# Stepwise mutation of a minibinder against a peptidase M48 domain-containing protein

The target is a peptidase M48 domain-containing protein from Cyanophyceae.

Target sequence: MLASSESSDAFIRGSDYLRAVRQLAVQPGMIEVTENIDSRIRICTWIGNNIDVINAELQTCLEACHSCFHPQERREMQILAAPLAEGLGVDAFCNISAEPRALVIDVGRIYPQDWLSIVAHEYAHAHLGYPGHDRNFLAILEHLCLGLGLEPPQVKKFNQSDRESWLRNWPHCTPRPDPLAFWCGQT

Starting binder: GSEMEHYLFLIALGDFIDKLSIRGQKIVSRALYKAMARARREGRSIRDIYFLAEVILEEVRKENEELYRRLRPYLEDFLRRLKEAAAR

All structures and outcomes here are computed rather than measured, with binding predicted from a model's score for the interface.

## Step 1: Lysine in place of Asp18

Problem: Asp18, in the binder's first helix, forms a salt bridge with target Arg19. How does reversing its charge compare with the starting design?

Solution: The variant is far inferior by the score, so the starting design remains the running best. No reliable binding arrangement emerges, probably because lysine both breaks the bridge and repels the arginine.

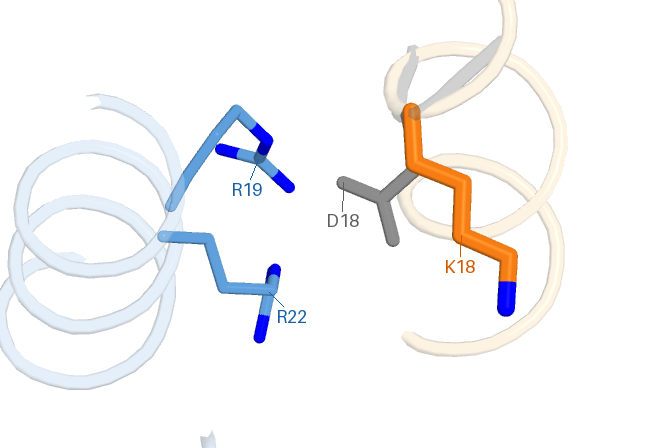
Lysine (orange) in place of binder Asp18 (gray), overlaid on the earlier complex beside target Arg19 and Arg22 (blue). The close-ups each come from a single predicted structure, whose polar contacts are dashed; some don't hold up in repeat predictions, and the text doesn't count them.

## Step 2: Glycine in place of Asp15

Problem: One helical turn away, binder Asp15 pairs with target Arg40. What follows from removing its side chain?

Solution: The score is essentially unchanged, and the mutation is not kept. Gly15 makes no lasting target contact, which suggests that this salt bridge contributes little.

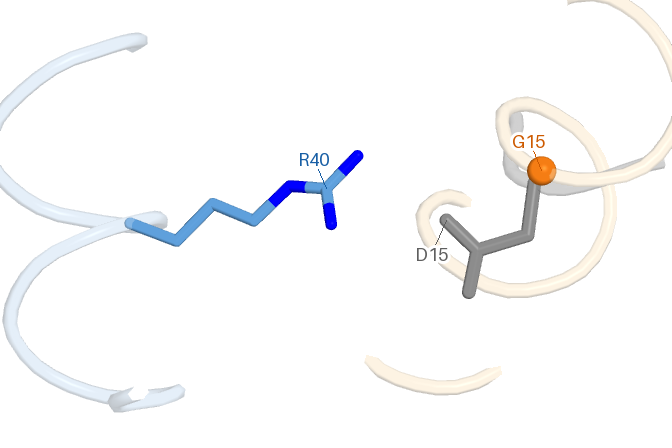
Glycine in place of binder Asp15, near target Arg40.

## Step 3: Isoleucine in place of Leu8 and Leu32, leucine in place of Ile22, asparagine in place of Arg40

Problem: Binder Leu8, in helix 1, grazes target Ile37. In binder helix 2, Ile22 brushes target Gln23, Leu32 rests against target Ile12, and Arg40 forms a salt bridge with target Asp9. How does this combination fare?

Solution: By the score it is far inferior, and it is discarded. The model cannot place it with confidence. The lost charge or the reshaped hydrophobic side chains could be responsible.

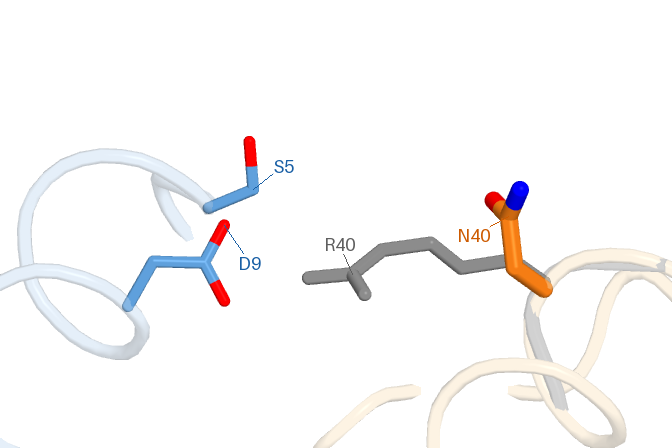
Asparagine in place of binder Arg40, overlaid near target Ser5 and Asp9.

## Step 4: Alanine in place of Arg40

Problem: What happens when only binder Arg40, the partner of target Asp9, changes?

Solution: This mutation alone leaves the design far inferior by the score, and it is dropped. Docking becomes uncertain, likely because alanine has neither the reach nor the charge to hold the aspartate.

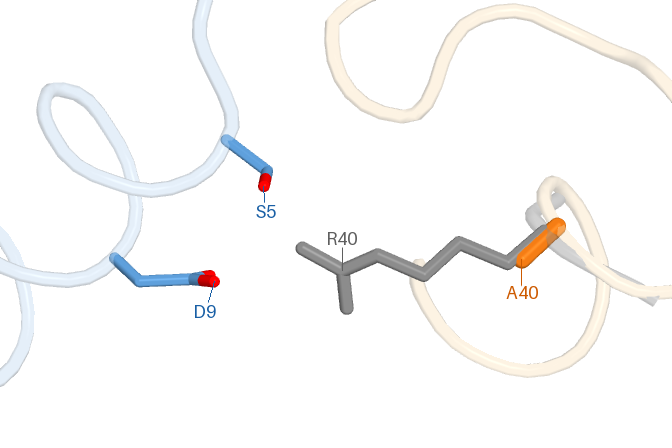
Alanine in place of binder Arg40, overlaid near target Ser5 and Asp9.

## Step 5: Valine in place of Met4, tyrosine in place of Leu8, arginine in place of Leu10, phenylalanine in place of Ile11

Problem: Along binder helix 1, Met4 meets target Ile41 and Leu8 grazes target Ile37. Leu10 covers target Phe11 and Ile12, while Ile11 covers target Phe11 and Ile37. What does remodelling this face do?

Solution: Far inferior by the score, the variant is set aside. It has no dependable placement. Arginine's charge plausibly suits this hydrophobic patch poorly, although no single mutation can be blamed.

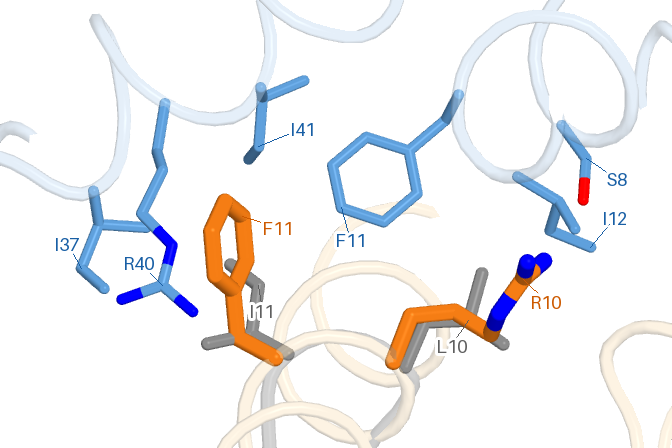
Arginine in place of binder Leu10 and phenylalanine in place of Ile11, overlaid near target Phe11, Ile12 and Ile37.

## Step 6: Phenylalanine in place of Tyr7, threonine in place of Ile17 and Ser29, methionine in place of Leu32

Problem: In binder helix 1, Tyr7 hydrogen-bonds to target Ser7 and lies against target Phe11 and Ile41, while Ile17 leans on target Arg19. In helix 2, Ser29 skims target Asp16 and Arg19, and Leu32 meets target Ile12. Where does this variant rank?

Solution: It ranks as far inferior by the score and is not retained. With no trustworthy model of the complex, the contacts cannot reveal which mutation matters.

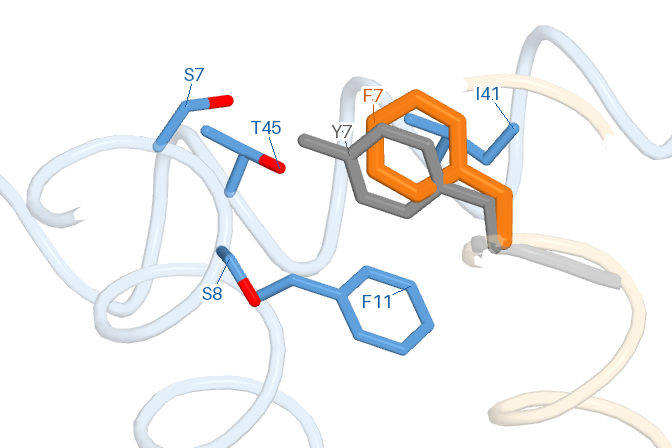
Phenylalanine in place of binder Tyr7, overlaid near target Ser7, Phe11 and Ile41.

## Step 7: Threonine in place of Asp18

Problem: Binder Asp18 pairs with target Arg19. How does a neutral, polar residue do here?

Solution: The result is far inferior by the score, so aspartate stays. No convincing complex is predicted. Since lysine and threonine both lose, the negative charge itself appears important.

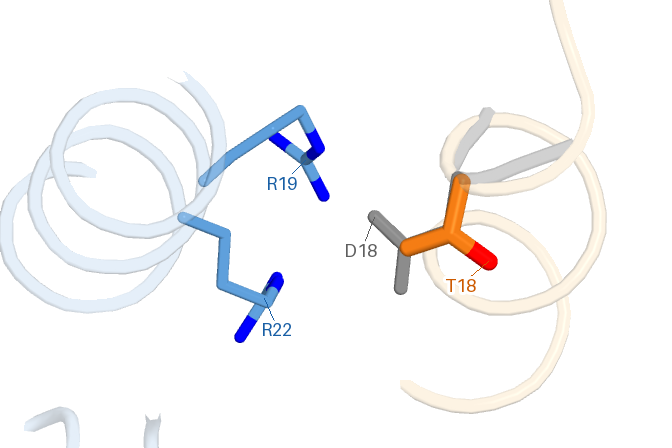
Threonine in place of binder Asp18, overlaid near target Arg19 and Arg22.

## Step 8: Tyrosine in place of Arg47

Problem: Arg47, in a binder loop, only just reaches target Ser4. What difference does tyrosine make?

Solution: The variant is superior by the score and becomes the running best. Tyr47 lies against target Ser4 and hydrogen-bonds to both its side chain and its backbone. Binder Arg40 also gains a hydrogen bond to target Ser5. The ring and hydroxyl probably help fasten the loop to this serine-rich stretch.

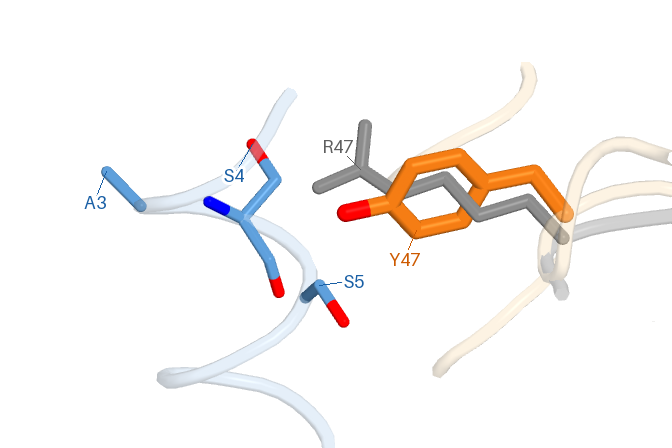
Tyrosine in place of binder Arg47, near target Ala3, Ser4 and Ser5.

## Step 9: Arginine in place of Tyr33

Problem: Tyr33, in binder helix 2, rests on target Ile12 and hydrogen-bonds to target Asp16. With Tyr47 carried forward, how does a positive charge here compare?

Solution: The two designs are about level by the score, so Tyr33 stays. Arg33 trades the old contacts for a salt bridge with target Asp16, and binder Arg40 gains a hydrogen bond to the backbone of target Ser5. However, hydrogen bonds disappear between binder Gln25 and target Gln23, and between binder Tyr47 and the backbone of target Ser4. Gains and losses seem to cancel.

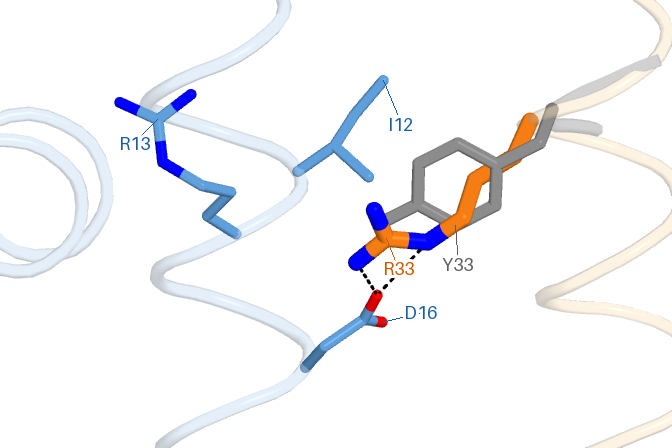
Arginine in place of binder Tyr33, near target Ile12, Arg13 and Asp16.

## Step 10: Tyrosine in place of Asp18, serine in place of Tyr33, leucine in place of Met36, asparagine in place of Ile46

Problem: Binder Asp18 pairs with target Arg19. In helix 2, Tyr33 and Met36 press against target Ile12, with Tyr33 also bonding to target Asp16. Loop residue Ile46 touches target Ser5. What is the joint effect?

Solution: The score marks this set as far inferior, and the running best stands. The binder's position is unresolved. Given steps 1 and 7, losing Asp18 may be explanation enough.

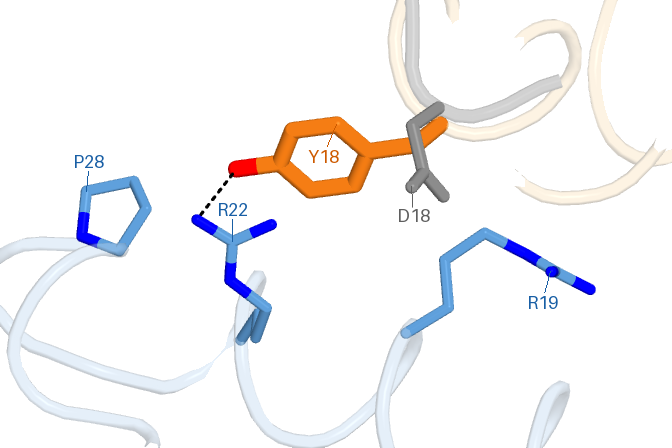
Tyrosine in place of binder Asp18, near target Arg19, Arg22 and Pro28.

## Step 11: Methionine in place of Ile17, proline in place of Ser21, arginine in place of Tyr33 and Lys83

Problem: Binder Ile17 leans on target Arg19, and Tyr33 contacts target Ile12 and Asp16. Neither Ser21, in a loop, nor Lys83, in helix 4, consistently touches the target. How do these mutations do together?

Solution: Together they are superior by the score, and all four enter the running best. Met17 still lies along target Arg19, Arg33 forms a salt bridge with target Asp16, and Pro21 and Arg83 make no lasting contact. Binder Ser29 gains a hydrogen bond to target Asp16, while Gln25 loses its bond to target Gln23. Because Arg33 alone is neutral in effect, at least one companion probably contributes, but which one is unknown.

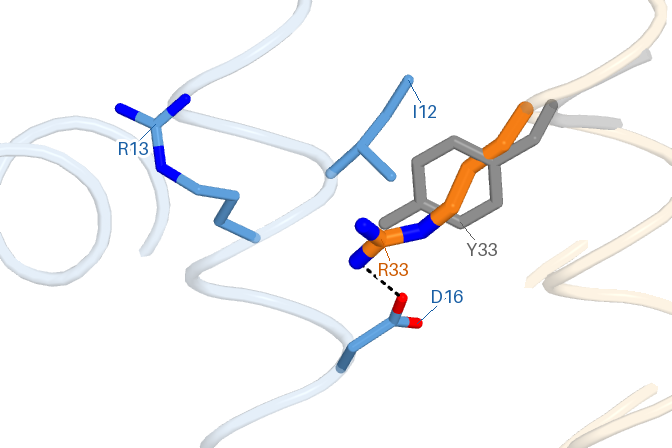
Arginine in place of binder Tyr33, beside target Ile12, Arg13 and Asp16.

## Step 12: Tyrosine in place of Leu32

Problem: Binder Leu32 sits against target Ile12. What does an aromatic ring do here?

Solution: Tyrosine proves far inferior by the score, and leucine is retained. The prediction settles on no clear arrangement, perhaps because this spot depends on leucine's particular size and shape.

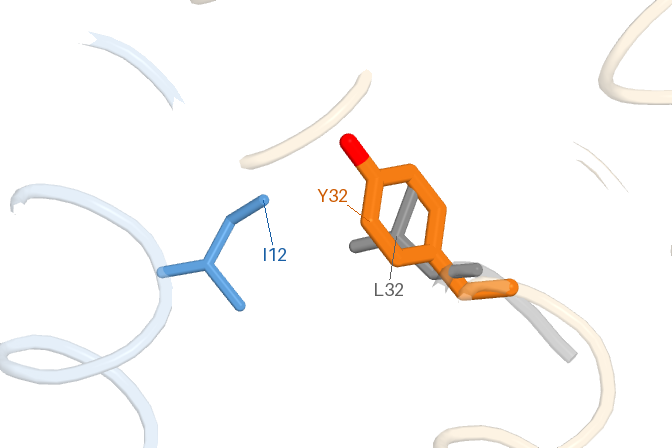
Tyrosine in place of binder Leu32, near target Ile12.

## Step 13: Threonine in place of Leu10

Problem: Binder Leu10 covers target Phe11 and Ile12. How does a smaller, more polar residue compare?

Solution: It is far inferior by the score and is rejected. No credible docking remains. Threonine likely covers the hydrophobic pair poorly, and it is also less suited to a helix.

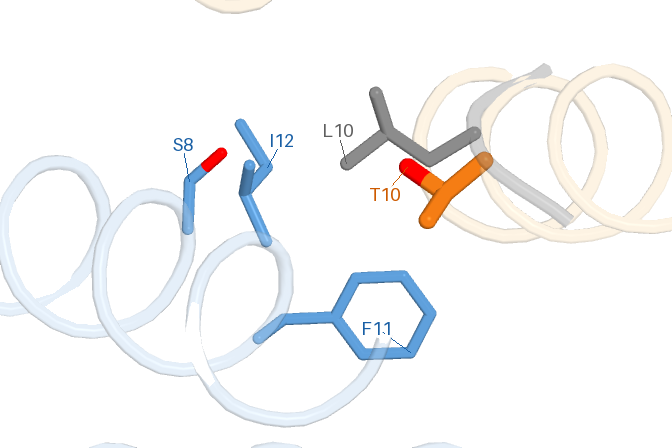
Threonine in place of binder Leu10, overlaid near target Ser8, Phe11 and Ile12.

## Step 14: Tryptophan in place of Leu32, isoleucine in place of Arg33, glutamine in place of Arg40 and Tyr47

Problem: On the binder, Leu32 meets target Ile12, Arg33 pairs with target Asp16, Arg40 holds target Ser5 and Asp9, and Tyr47 bonds to target Ser4. What comes of replacing all four?

Solution: By the score, the variant is far inferior and goes no further. It docks differently: Trp32 contacts target Gln27, Gly29, Met30 and Leu88, and Ile33 meets target Gly87. Gln47 grazes target Arg168, while Gln40 has no regular partner. Losing both salt bridges may help dislodge the binder from its original site.

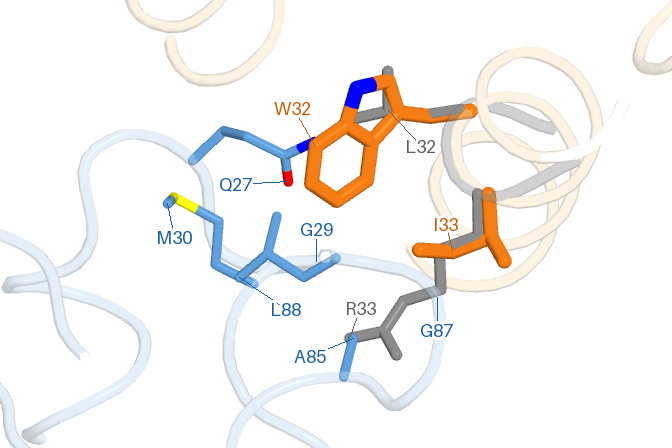
Tryptophan in place of binder Leu32 and isoleucine in place of Arg33, near target Gln27, Met30, Gly87 and Leu88, with the old binder overlaid.

## Step 15: Aspartate in place of Glu3, arginine in place of Asp15, alanine in place of Gln25, phenylalanine in place of Arg40

Problem: In binder helix 1, Glu3 brushes target Ser4 and Asp15 pairs with target Arg40. In helix 2, Gln25 rests on target Arg19, and the binder's own Arg40 holds target Ser5 and Asp9. How does this set compare?

Solution: The running best stays, as the set is far inferior by the score. Its placement is unreliable. Step 4 makes the loss of binder Arg40 a likely cause, and Arg15 may also repel target Arg40.

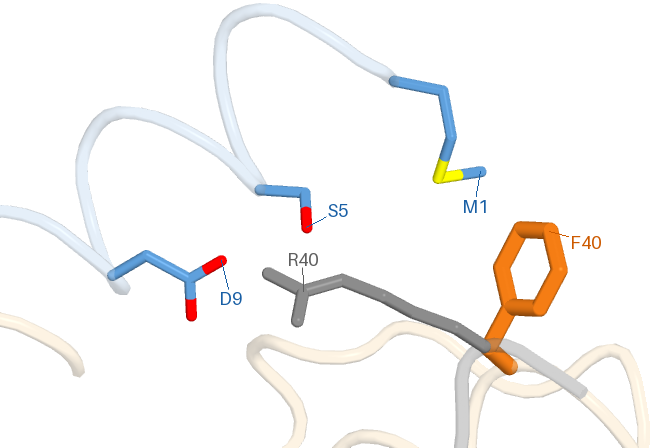
Phenylalanine in place of binder Arg40, near target Met1, Ser5 and Asp9.

## Step 16: Methionine in place of Leu8, glutamate in place of Ile11, isoleucine in place of Gln25, phenylalanine in place of Leu32

Problem: Binder Leu8 and Ile11 both lie against target Ile37, and Ile11 also meets target Phe11. Gln25 contacts target Arg19, and Leu32 contacts target Ile12. What is the outcome?

Solution: These mutations are far inferior by the score, and none is kept. The model finds no firm fit. A buried charge at position 11 or crowding at position 32 could explain it, but neither is isolated.

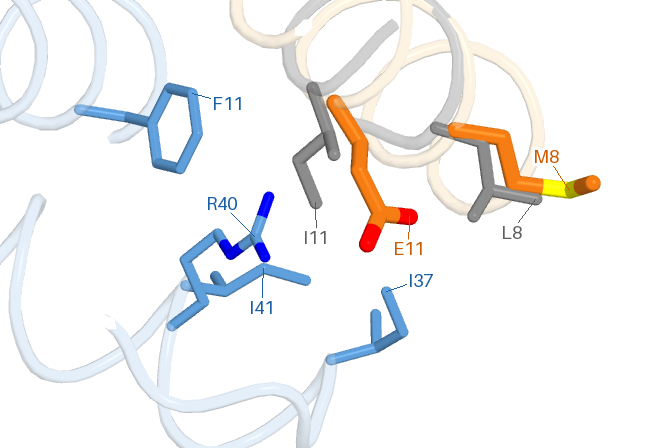
Glutamate in place of binder Ile11 and methionine in place of Leu8, overlaid near target Phe11, Ile37 and Ile41.

## The overall best design

The design from step 11 is the overall best, far superior to the start by the score, with a confidently predicted interface. It carries Tyr47 from step 8 along with Met17, Pro21, Arg33 and Arg83.

Final binder: GSEMEHYLFLIALGDFMDKLPIRGQKIVSRALRKAMARARREGRSIYDIYFLAEVILEEVRKENEELYRRLRPYLEDFLRRLREAAAR

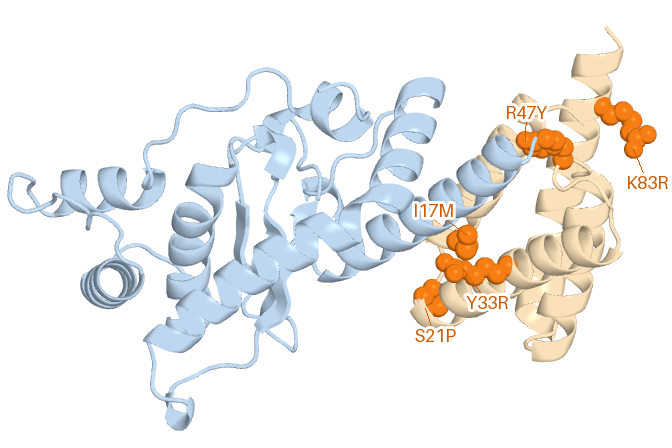
The final complex, with the target pale blue, the binder pale orange and the mutated side chains as orange spheres.

## What this target wants from a binder

The predictions favor a closely fitted hydrophobic center. Binder Tyr7, Leu8, Leu10 and Ile11 cover the patch formed by target Phe11, Ile12, Ile37 and Ile41, while binder Leu32 and Met36 close around target Ile12.

Around it, they favor complementary charges and hydrogen bonds. Acidic binder Asp18 pairs with target Arg19 and Arg22 in the final model, and long, basic binder Arg40 holds target Asp9 and Ser5. Tyrosine at binder position 47 adds a hydrogen bond to target Ser4. Binder position 33 accepts tyrosine or arginine opposite target Asp16, and the salt bridge from binder Asp15 appears dispensable.

In the binder, the predictions argue against removing the charge of Asp18 or Arg40, making Leu10 polar, or putting a bulky aromatic residue in place of Leu32.